The target is dihydroneopterin aldolase, a folate biosynthesis enzyme, from a Marinimicrobia bacterium. Its site is a largely helical surface with adjoining loops, where lysines and arginines surround aromatic side chains.

Target sequence: MHKYKIKDLKFHGYHGLYEEEKENGQNFFITISYEVKNSNDIKDEIHDVIDYSMIIKHTKFIFKSKRYVLMENLCKDIYDYLTSRFPVINLSIEIKKINPTLNDEVEYISTLYNG

The binder is an antibody Fv, starting as: VH: QVQLPESGPRLVKPSETLSLTCSVSGESISSDEAQWTWIRQHPGKGLEWIGNILDGLPTQYSPSLKTRLTISIDTSKNQFYLRLNSATAADTAVYYCARLNTMREGKVPLGMALDVWGQGTTVTVSS VL: DIVMTQSPLSLPVTPGEPASISCRSSQSLVDSDGELYLDWYLQKPGQSPQLLIYLASKRFSGVPDRFSGSGSGTYFTLKISRVEAEDVGVYYCMQNLKLPFTFGQGTKVEIK

The two are predicted to dock like this:
């Protein structure tokens, strides 16, 4: 069974609880990990596997379609959207913010959702 | 101005396939701001959502139509399509294509709405 | 599926007077962002539907300010402060919180 990872997709957005985040925006980094249902009969053709560019495009669409106050809800919506539309299993969505309000003490803060 | 003319046969025989084309002008169908939508309206009745498509992604279908329904997209022609197999008289309706677009307040996205509709095309399923 | 129920189904109006249309959903339309995922559309005679209001209360570009929307949870209202002759047609609410997207049955507004 093949395992796939899309690491640190970079999107600019206005998500977050604080007014500075809504006003100024910031970069978010999204990591998506998954396996494909019924992947044991792969032929060398694009339609036999999920094109990961399609997962990226869907993720970008959810990310940009509205503003989320809580990263937990953005994670869950991406997760729910991908599981409903792709034959994925063991899906994990991680969203990372670099330089949060407390960045002097941490390198980043992230939220992970795996169902 | 974005326009969404629908085209296709106006009469379809029972058990045959209903096929429609929506031609998008004034915007790329590959825009990451929008999904492309089919909606129908039965004679003298309300509106029914059929499905949405975003380029290169599995299509969202109405559960009541899903087993007979295919929505597809051709980005090189800037068109998307409706195909409904095994047509019956209950499929007689005005068919609309529409844009499900991102609404904004400044730079901040506020969700999506059907902000542009085609003029509609009447399809009759009859012997 | 979320069932959308409009009232009244027929609304005769006199120009210059206010009008009010209600829409009720079988489930809450509030999402995690605190917004209400309810839109209003107008279909004028012989035309395609057009967007009036999104997120329950936000007027779409070019929509006159005599149209206003409000609501909470499962109950929503579209108000026209002073009805004009061009406001006749069928008004639909629609939820776009959960698939399948669903419309109310429509409210026909006509001059009496």
């Amino acid at each position: 069974m093949h395992k796939y990872k899309i690491k640190d997709l970079k999107f600019h957005g206005y998500h977050g609880l604080y007014e500075e985040e809504k006003e100024n925006g910031q970069n978010f980094f999204i990591t998506i990990s998954y396996e494909v249902k019924n992947s044991n009969d792969i032929k060398d053709e694009i339609h036999d596997v999920i094109d990961y560019s399609m997962i990226i495009k869907h993720t970008k669409f959810i990310f940009k379609s509205k503003r989320y106050v809580l990263m937990e809800n953005l994670c869950k919506d991406i997760y729910d959207y991908l599981t409903s539309r792709f034959p994925v299993i063991n899906l994990s969505i991680e969203i990372k913010k670099i330089n949060p309000t407390l960045n002097d003490e941490v390198e980043y803060i992230s939220t992970l959702y795996n169902g | 101005q974005v326009q969404l003319p629908e085209s296709g046969p106006r009469l379809v025989k029972p058990s045959e396939t209903l096929s429609l084309t929506c031609s998008v002008s004034g915007e790329s169908i590959s825009s990451d701001e929008a999904q492309w939508t089919w909606i129908r309206q039965h004679p003298g009745k309300g509106l029914e959502w059929i499905g949405n498509i975003l380029d290169g992604l599995p299509t969202q279908y109405s559960p009541s139509l899903k087993t007979r329904l295919t929505i597809s997209i051709d980005t090189s022609k800037n068109q998307f399509y409706l195909r409904l197999n095994s047509a019956t008289a209950a499929d007689t309706a005005v068919y609309y294509c529409a844009r499900l677009n991102t609404m904004r307040e400044g730079k901040v996205p506020l969700g999506m709405a059907l902000d542009v509709w085609g003029q509609g095309t009447t399809v009759t399923v009859s012997s | 599926d979320i069932v959308m129920t409009q009232s009244p189904l027929s609304l005769p109006v006199t120009p210059g007077e206010p009008a009010s249309i209600s829409c009720r959903s079988s489930q809450s339309l509030v999402d995690s962002d605190g917004e209400l995922y309810l839109d209003w559309y107008l279909q004028k005679p012989g035309q395609s539907p057009q967007l009036l209001i999104y997120l329950a209360s936000k007027r779409f570009s070019g929509v006159p300010d005599r149209f206003s929307g409000s609501g909470s949870g499962t109950y929503f209202t579209l108000k026209i402060s002073r009805v004009e002759a061009e406001d006749v047609g069928v008004y639909y609410c629609m939820q776009n919180l959960k698939l399948p997207f669903t419309f109310g049955q429509g409210t026909k507004v006509e001059i009496k």

Every structure and outcome here reflects how a predictive model sees the interface, and none comes from an experiment. Binder residues are marked HC (heavy chain) or LC (light chain), and unmarked residues are the target's. Numbering runs sequentially along each chain, without an antibody scheme.

Step 1 combines HC T102V in CDR-H3 with LC S32R in CDR-L1. The threonine only grazes K64 and S65, and the serine brushes N73. The pair ranks better and becomes the incumbent, the design that later steps build on and are compared with. The valine stays peripheral, but the arginine packs against N73, hydrogen-bonds to it and forms a salt bridge with D77. That probably outweighs sitting near the positive K66, although the step isolates neither substitution.

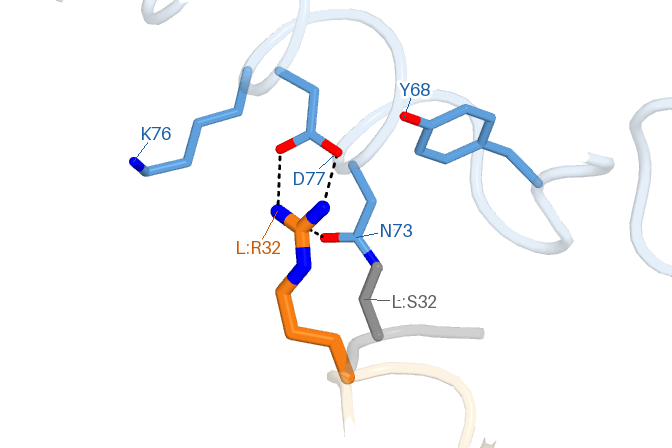
LC S32R beside Y68, N73, K76 and D77, with the old side chain gray, the new one orange and target residues blue. Dashes in these pictures mark polar contacts in a single prediction; the discussion ignores those that don't recur across predictions.

Step 2 makes HC K107L, where the CDR-H3 lysine rests on Y14, and LC D31V, where the CDR-L1 aspartate pairs with K66. The variant ranks far worse, and the model cannot place it confidently. Losing the salt bridge is a plausible cause, but either substitution could be responsible.

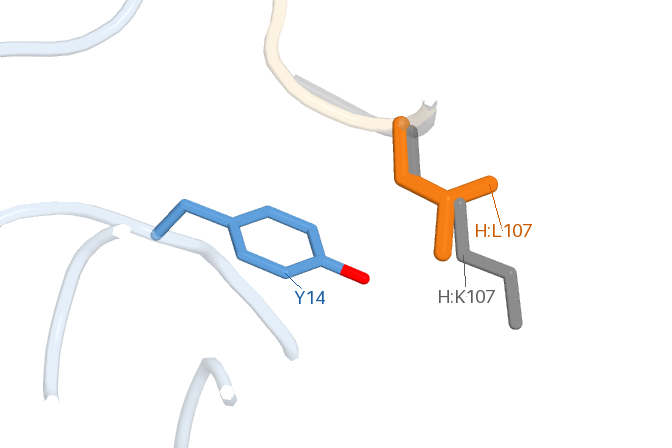
HC K107L beside Y14.

Step 3 brings HC L54R, LC D31P and LC R32Y. The leucine, in CDR-H2, lies against F61, the aspartate pairs with K66, and the arginine holds N73 and D77. This is a much poorer predicted binder, with no reliable pose. Two salt-bridging side chains disappear while a charge replaces a hydrophobic contact, so the blame cannot be divided.

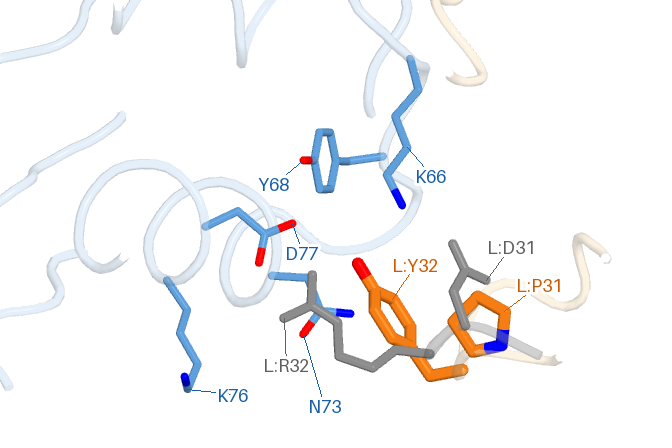
LC R32Y and LC D31P, laid onto the earlier pose near K66, N73 and D77.

Step 4 tries HC D55E, HC V102A and LC R32S. The CDR-H2 aspartate forms a salt bridge with K57, the valine skims K64 and S65, and the arginine engages N73 and D77. By the model, binding becomes far less likely, and the placement is uncertain. The starting design docks with LC S32, which suggests that the heavy-chain substitutions contribute, modest as they look.

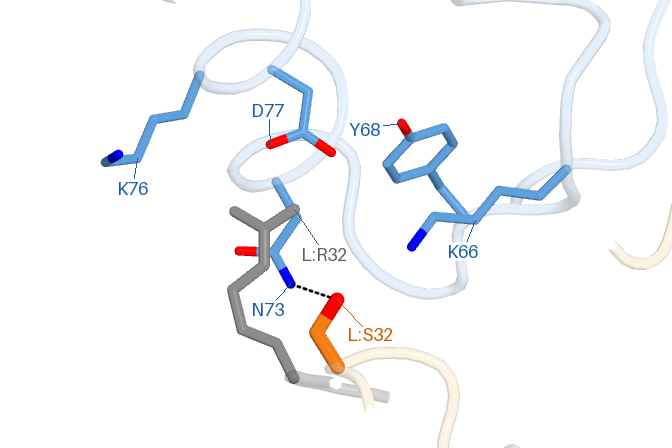
LC R32S near K66, N73 and D77.

Step 5 reverses a single charge with LC R32D, replacing the arginine that contacts N73 and D77 near K66. It ranks worse. The aspartate keeps the N73 contacts and bridges to K66 instead of D77, while HC D32 stops packing against K60. D77 may be the more useful partner because LC D31 already serves K66.

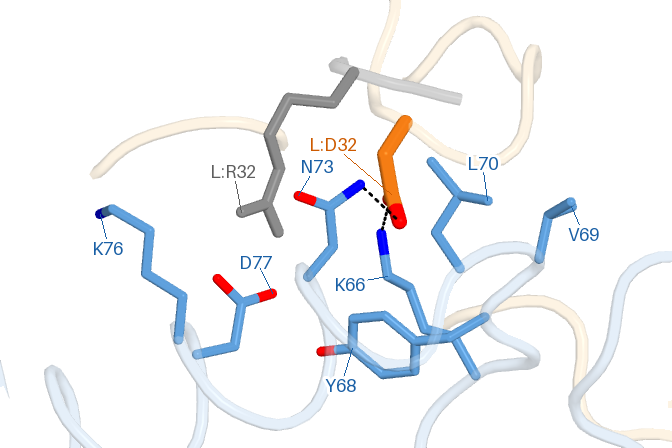
LC R32D among K66, N73 and D77.

Step 6 introduces HC D55Y, HC L57F and LC D31L. The aspartates pair with K57 and K66 respectively, and the CDR-H2 leucine touches M54. The result ranks far worse and has no dependable pose. Removing two negative charges opposite a lysine-rich surface is a likely explanation.

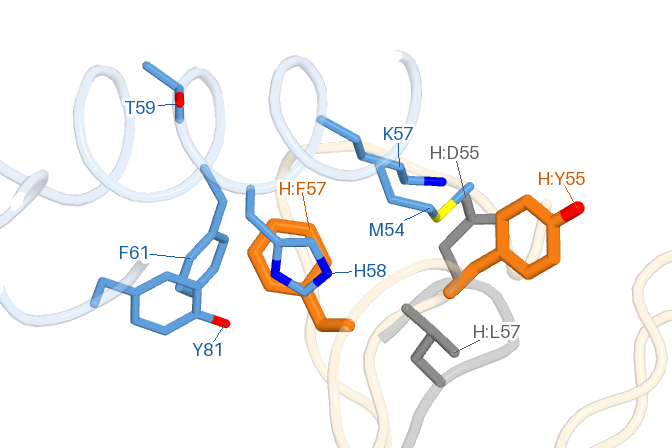
HC L57F and HC D55Y, laid onto the earlier pose near M54, K57, H58 and F61.

Step 7 pairs HC Q35F, at a CDR-H1 glutamine lying on F61, with HC V102N, at the fringe of K64 and S65. The variant is a poorer predicted binder. The phenylalanine still meets F61, and the asparagine hydrogen-bonds to the backbone of K64 and S65. CDR-H2 gains some packing, but HC P109 loses K64 and HC M112 loses F61, so the cost may be a less well seated CDR-H3.

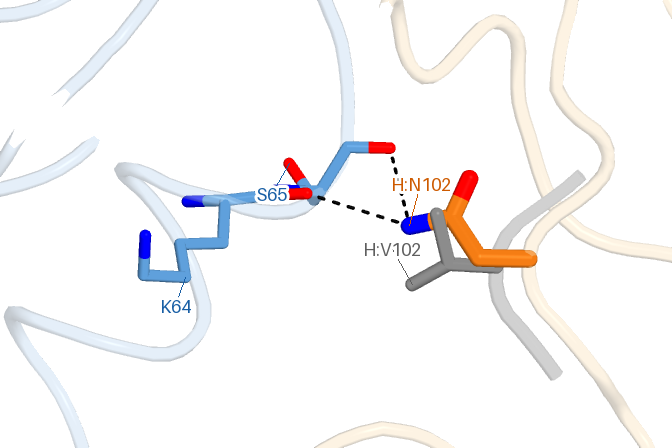
HC V102N beside K64 and S65.

Step 8, HC V108G, removes a CDR-H3 side chain that nestles against Y14 and R67. It ranks far worse. Glycine makes no lasting contact, and gains elsewhere, including a salt bridge from HC D32 to K64, do not compensate. The valine probably anchors the loop, which glycine may also make too flexible.

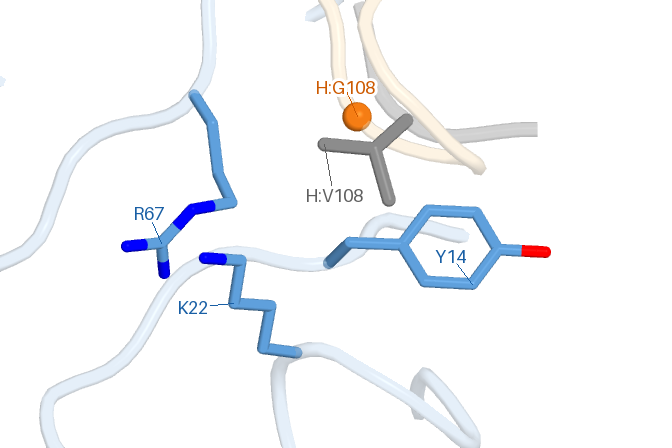
HC V108G with Y14, K22 and R67.

Step 9, HC P58G, replaces a CDR-H2 proline that has no consistent contact in the incumbent. The ranking is essentially unchanged, and the incumbent stays. The glycine backbone hydrogen-bonds to H58, apparently for little net benefit.

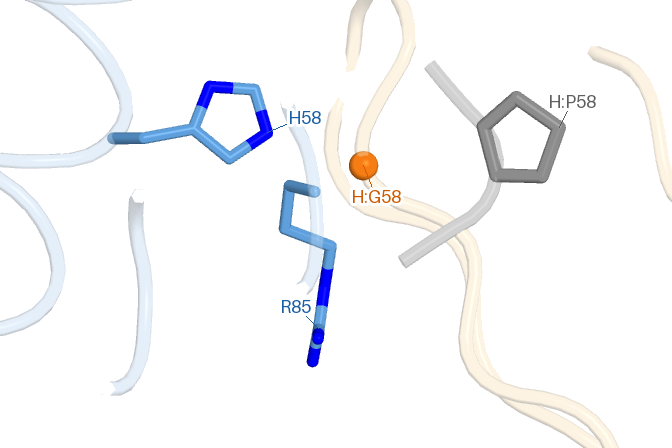
HC P58G near H58 and R85, with the old binder laid onto the new pose.

Step 10 makes HC V102F and HC L110Q in CDR-H3. The valine lightly touches K64 and S65, and the leucine grazes S65 and K66. The model finds this variant less likely to bind. The phenylalanine packs against F61, K64 and S65, while the glutamine finds no stable partner. These contacts do not readily explain the decline.

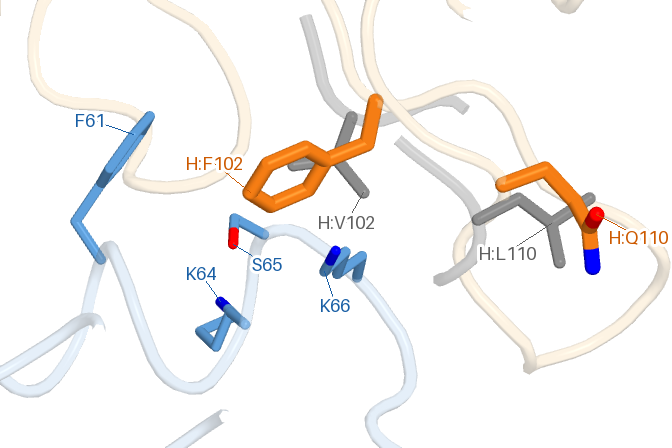
HC V102F and HC L110Q with F61, K64, S65 and K66.

Step 11 combines HC S30N, HC L57Y and HC P58G. The CDR-H1 serine just reaches K57, the leucine sits on M54, and the proline has no regular partner. The variant ranks better, and all three substitutions enter the incumbent. The asparagine hydrogen-bonds to K57, the tyrosine spans M54 and F86, and the glycine backbone hydrogen-bonds to R85. Nearby, HC D55 gains a hydrogen bond to H58 and HC Q60 settles against R85. Since HC P58G alone is neutral, the gain probably needs at least one of its companions, perhaps helped by a more pliable loop.

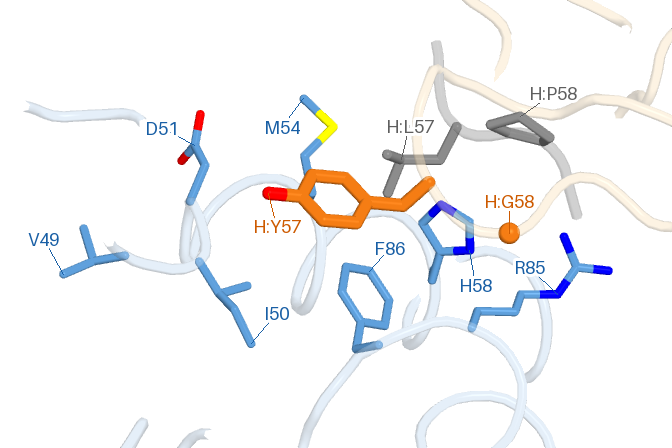
HC L57Y and HC P58G near M54, H58, R85 and F86, with the old binder laid onto the new pose.

Step 12 tries HC Q60E, where the CDR-H2 glutamine leans on R85, and LC D33W, where the CDR-L1 aspartate skirts K66 through V69 and N73. Together they make a poorer predicted binder. The glutamate adds a salt bridge with R85, and the tryptophan packs against N73. Both look reasonable, but trading a small acid for a bulky ring beside a basic loop may cost more than they return.

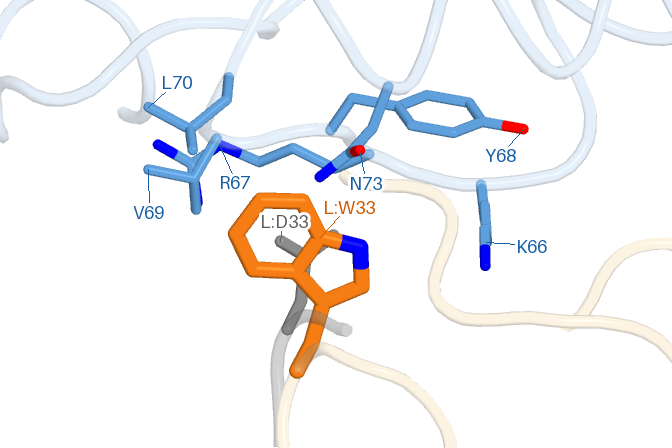
LC D33W beside the loop from K66 to L70, and N73.

Step 13 is LC R32K, exchanging the arginine at N73 and D77 for another positive residue. It ranks about the same, so arginine stays. Lysine loses the N73 hydrogen bond but keeps the packing and the D77 salt bridge. Read alongside step 5, this points to positive charge as the feature that matters.

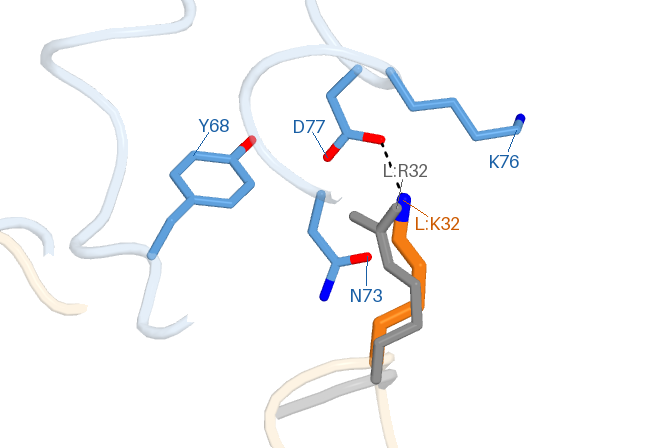
LC R32K with Y68, N73, K76 and D77.

Step 14 makes HC P109Y. This CDR-H3 proline packs against K64 and K66 and shares a backbone hydrogen bond with R67. The variant is far less likely to bind, by the model. Tyrosine lies against Y14 and R67 instead, and its backbone bonds to K22. LC Y37 loses a hydrogen bond to K66, and HC Q60 leaves R85. The compact, rigid proline probably keeps the loop in register with the target.

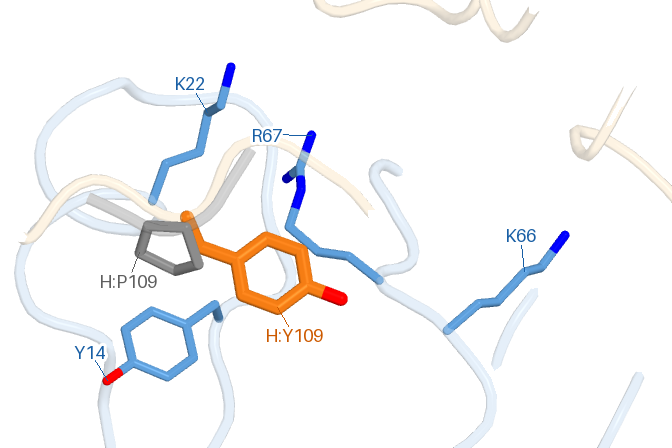
HC P109Y with Y14, K22, K66 and R67, the old binder laid onto the new pose.

Step 15, HC D55N, neutralizes an aspartate that now touches M54 and hydrogen-bonds to H58. It ranks worse. Asparagine merely brushes K57, and HC N30 loses its hydrogen bond to that lysine. Aspartate and asparagine are similar in size, so the carboxylate itself seems to support this network.

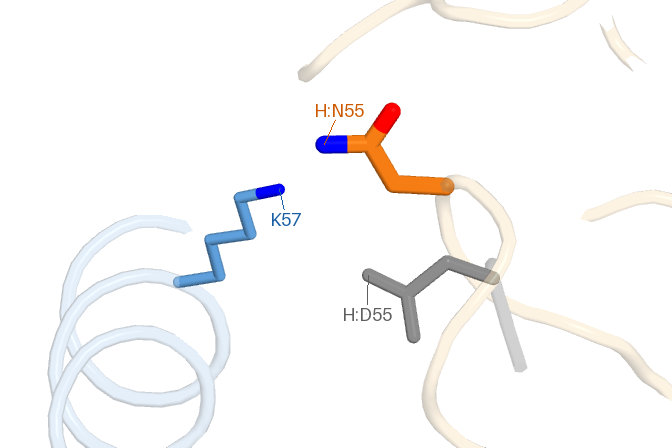
HC D55N beside K57, with the old binder laid onto the new pose.

Step 16, HC Q60D, replaces the glutamine resting on R85. This is a better predicted binder and becomes the incumbent. The aspartate forms a salt bridge with R85, and HC Q35 gains a hydrogen bond to Y81. Charge pairing is the likely benefit. Glutamate makes the same bridge in step 12, so that decline may reflect the accompanying tryptophan or glutamate's extra length.

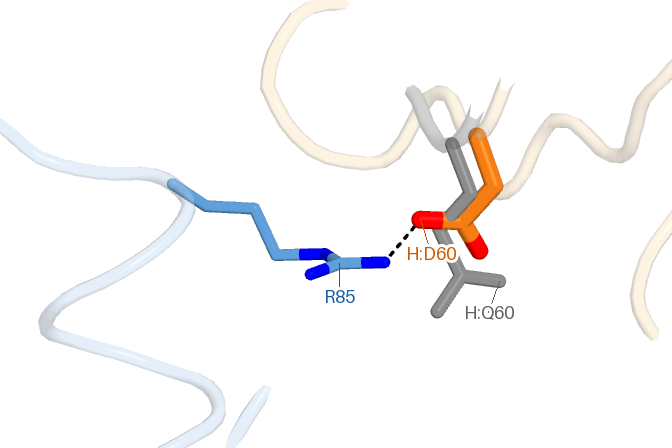
HC Q60D beside R85.

The design from step 16 is the best overall. It carries HC S30N, HC L57Y, HC P58G, HC Q60D, HC T102V and LC S32R, ranks far better than the start, and has a confidently predicted interface.

Final sequence: VH: QVQLPESGPRLVKPSETLSLTCSVSGESINSDEAQWTWIRQHPGKGLEWIGNILDGYGTDYSPSLKTRLTISIDTSKNQFYLRLNSATAADTAVYYCARLNVMREGKVPLGMALDVWGQGTTVTVSS VL: DIVMTQSPLSLPVTPGEPASISCRSSQSLVDRDGELYLDWYLQKPGQSPQLLIYLASKRFSGVPDRFSGSGSGTYFTLKISRVEAEDVGVYYCMQNLKLPFTFGQGTKVEIK

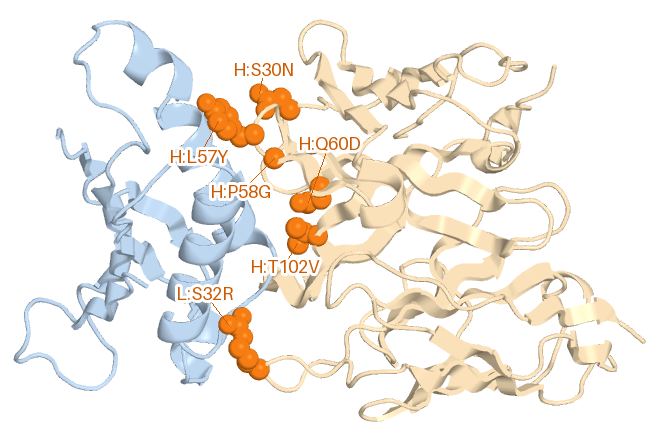
The final complex, with the target pale blue, the binder pale orange and side chains that differ from the start as orange spheres.

Against this target, the predictions favor charges matched to their local partners: acids at LC D31 for K66, HC D60 for R85, HC D32 for K60 and HC E33 for K64, but arginine or lysine at LC position 32 for D77. They also prefer aspartate over asparagine at HC position 55, beside H58.

For packing, they favor HC V108 against Y14 and R67, and HC P109 holding CDR-H3 along the R67 backbone. HC Q35, HC L54 and HC M112 cover F61. An aromatic HC Y57 reaching M54 and F86 and a polar HC N30 at K57 are favored as a group with HC G58.

The predictions argue most clearly against stripping the side chain from HC V108 or replacing HC P109 with tyrosine. They also disfavor an acid at LC position 32. Nonpolar replacements for LC D31 and large rings at HC V102 or LC D33 deserve caution too, although that evidence comes only from combined substitutions.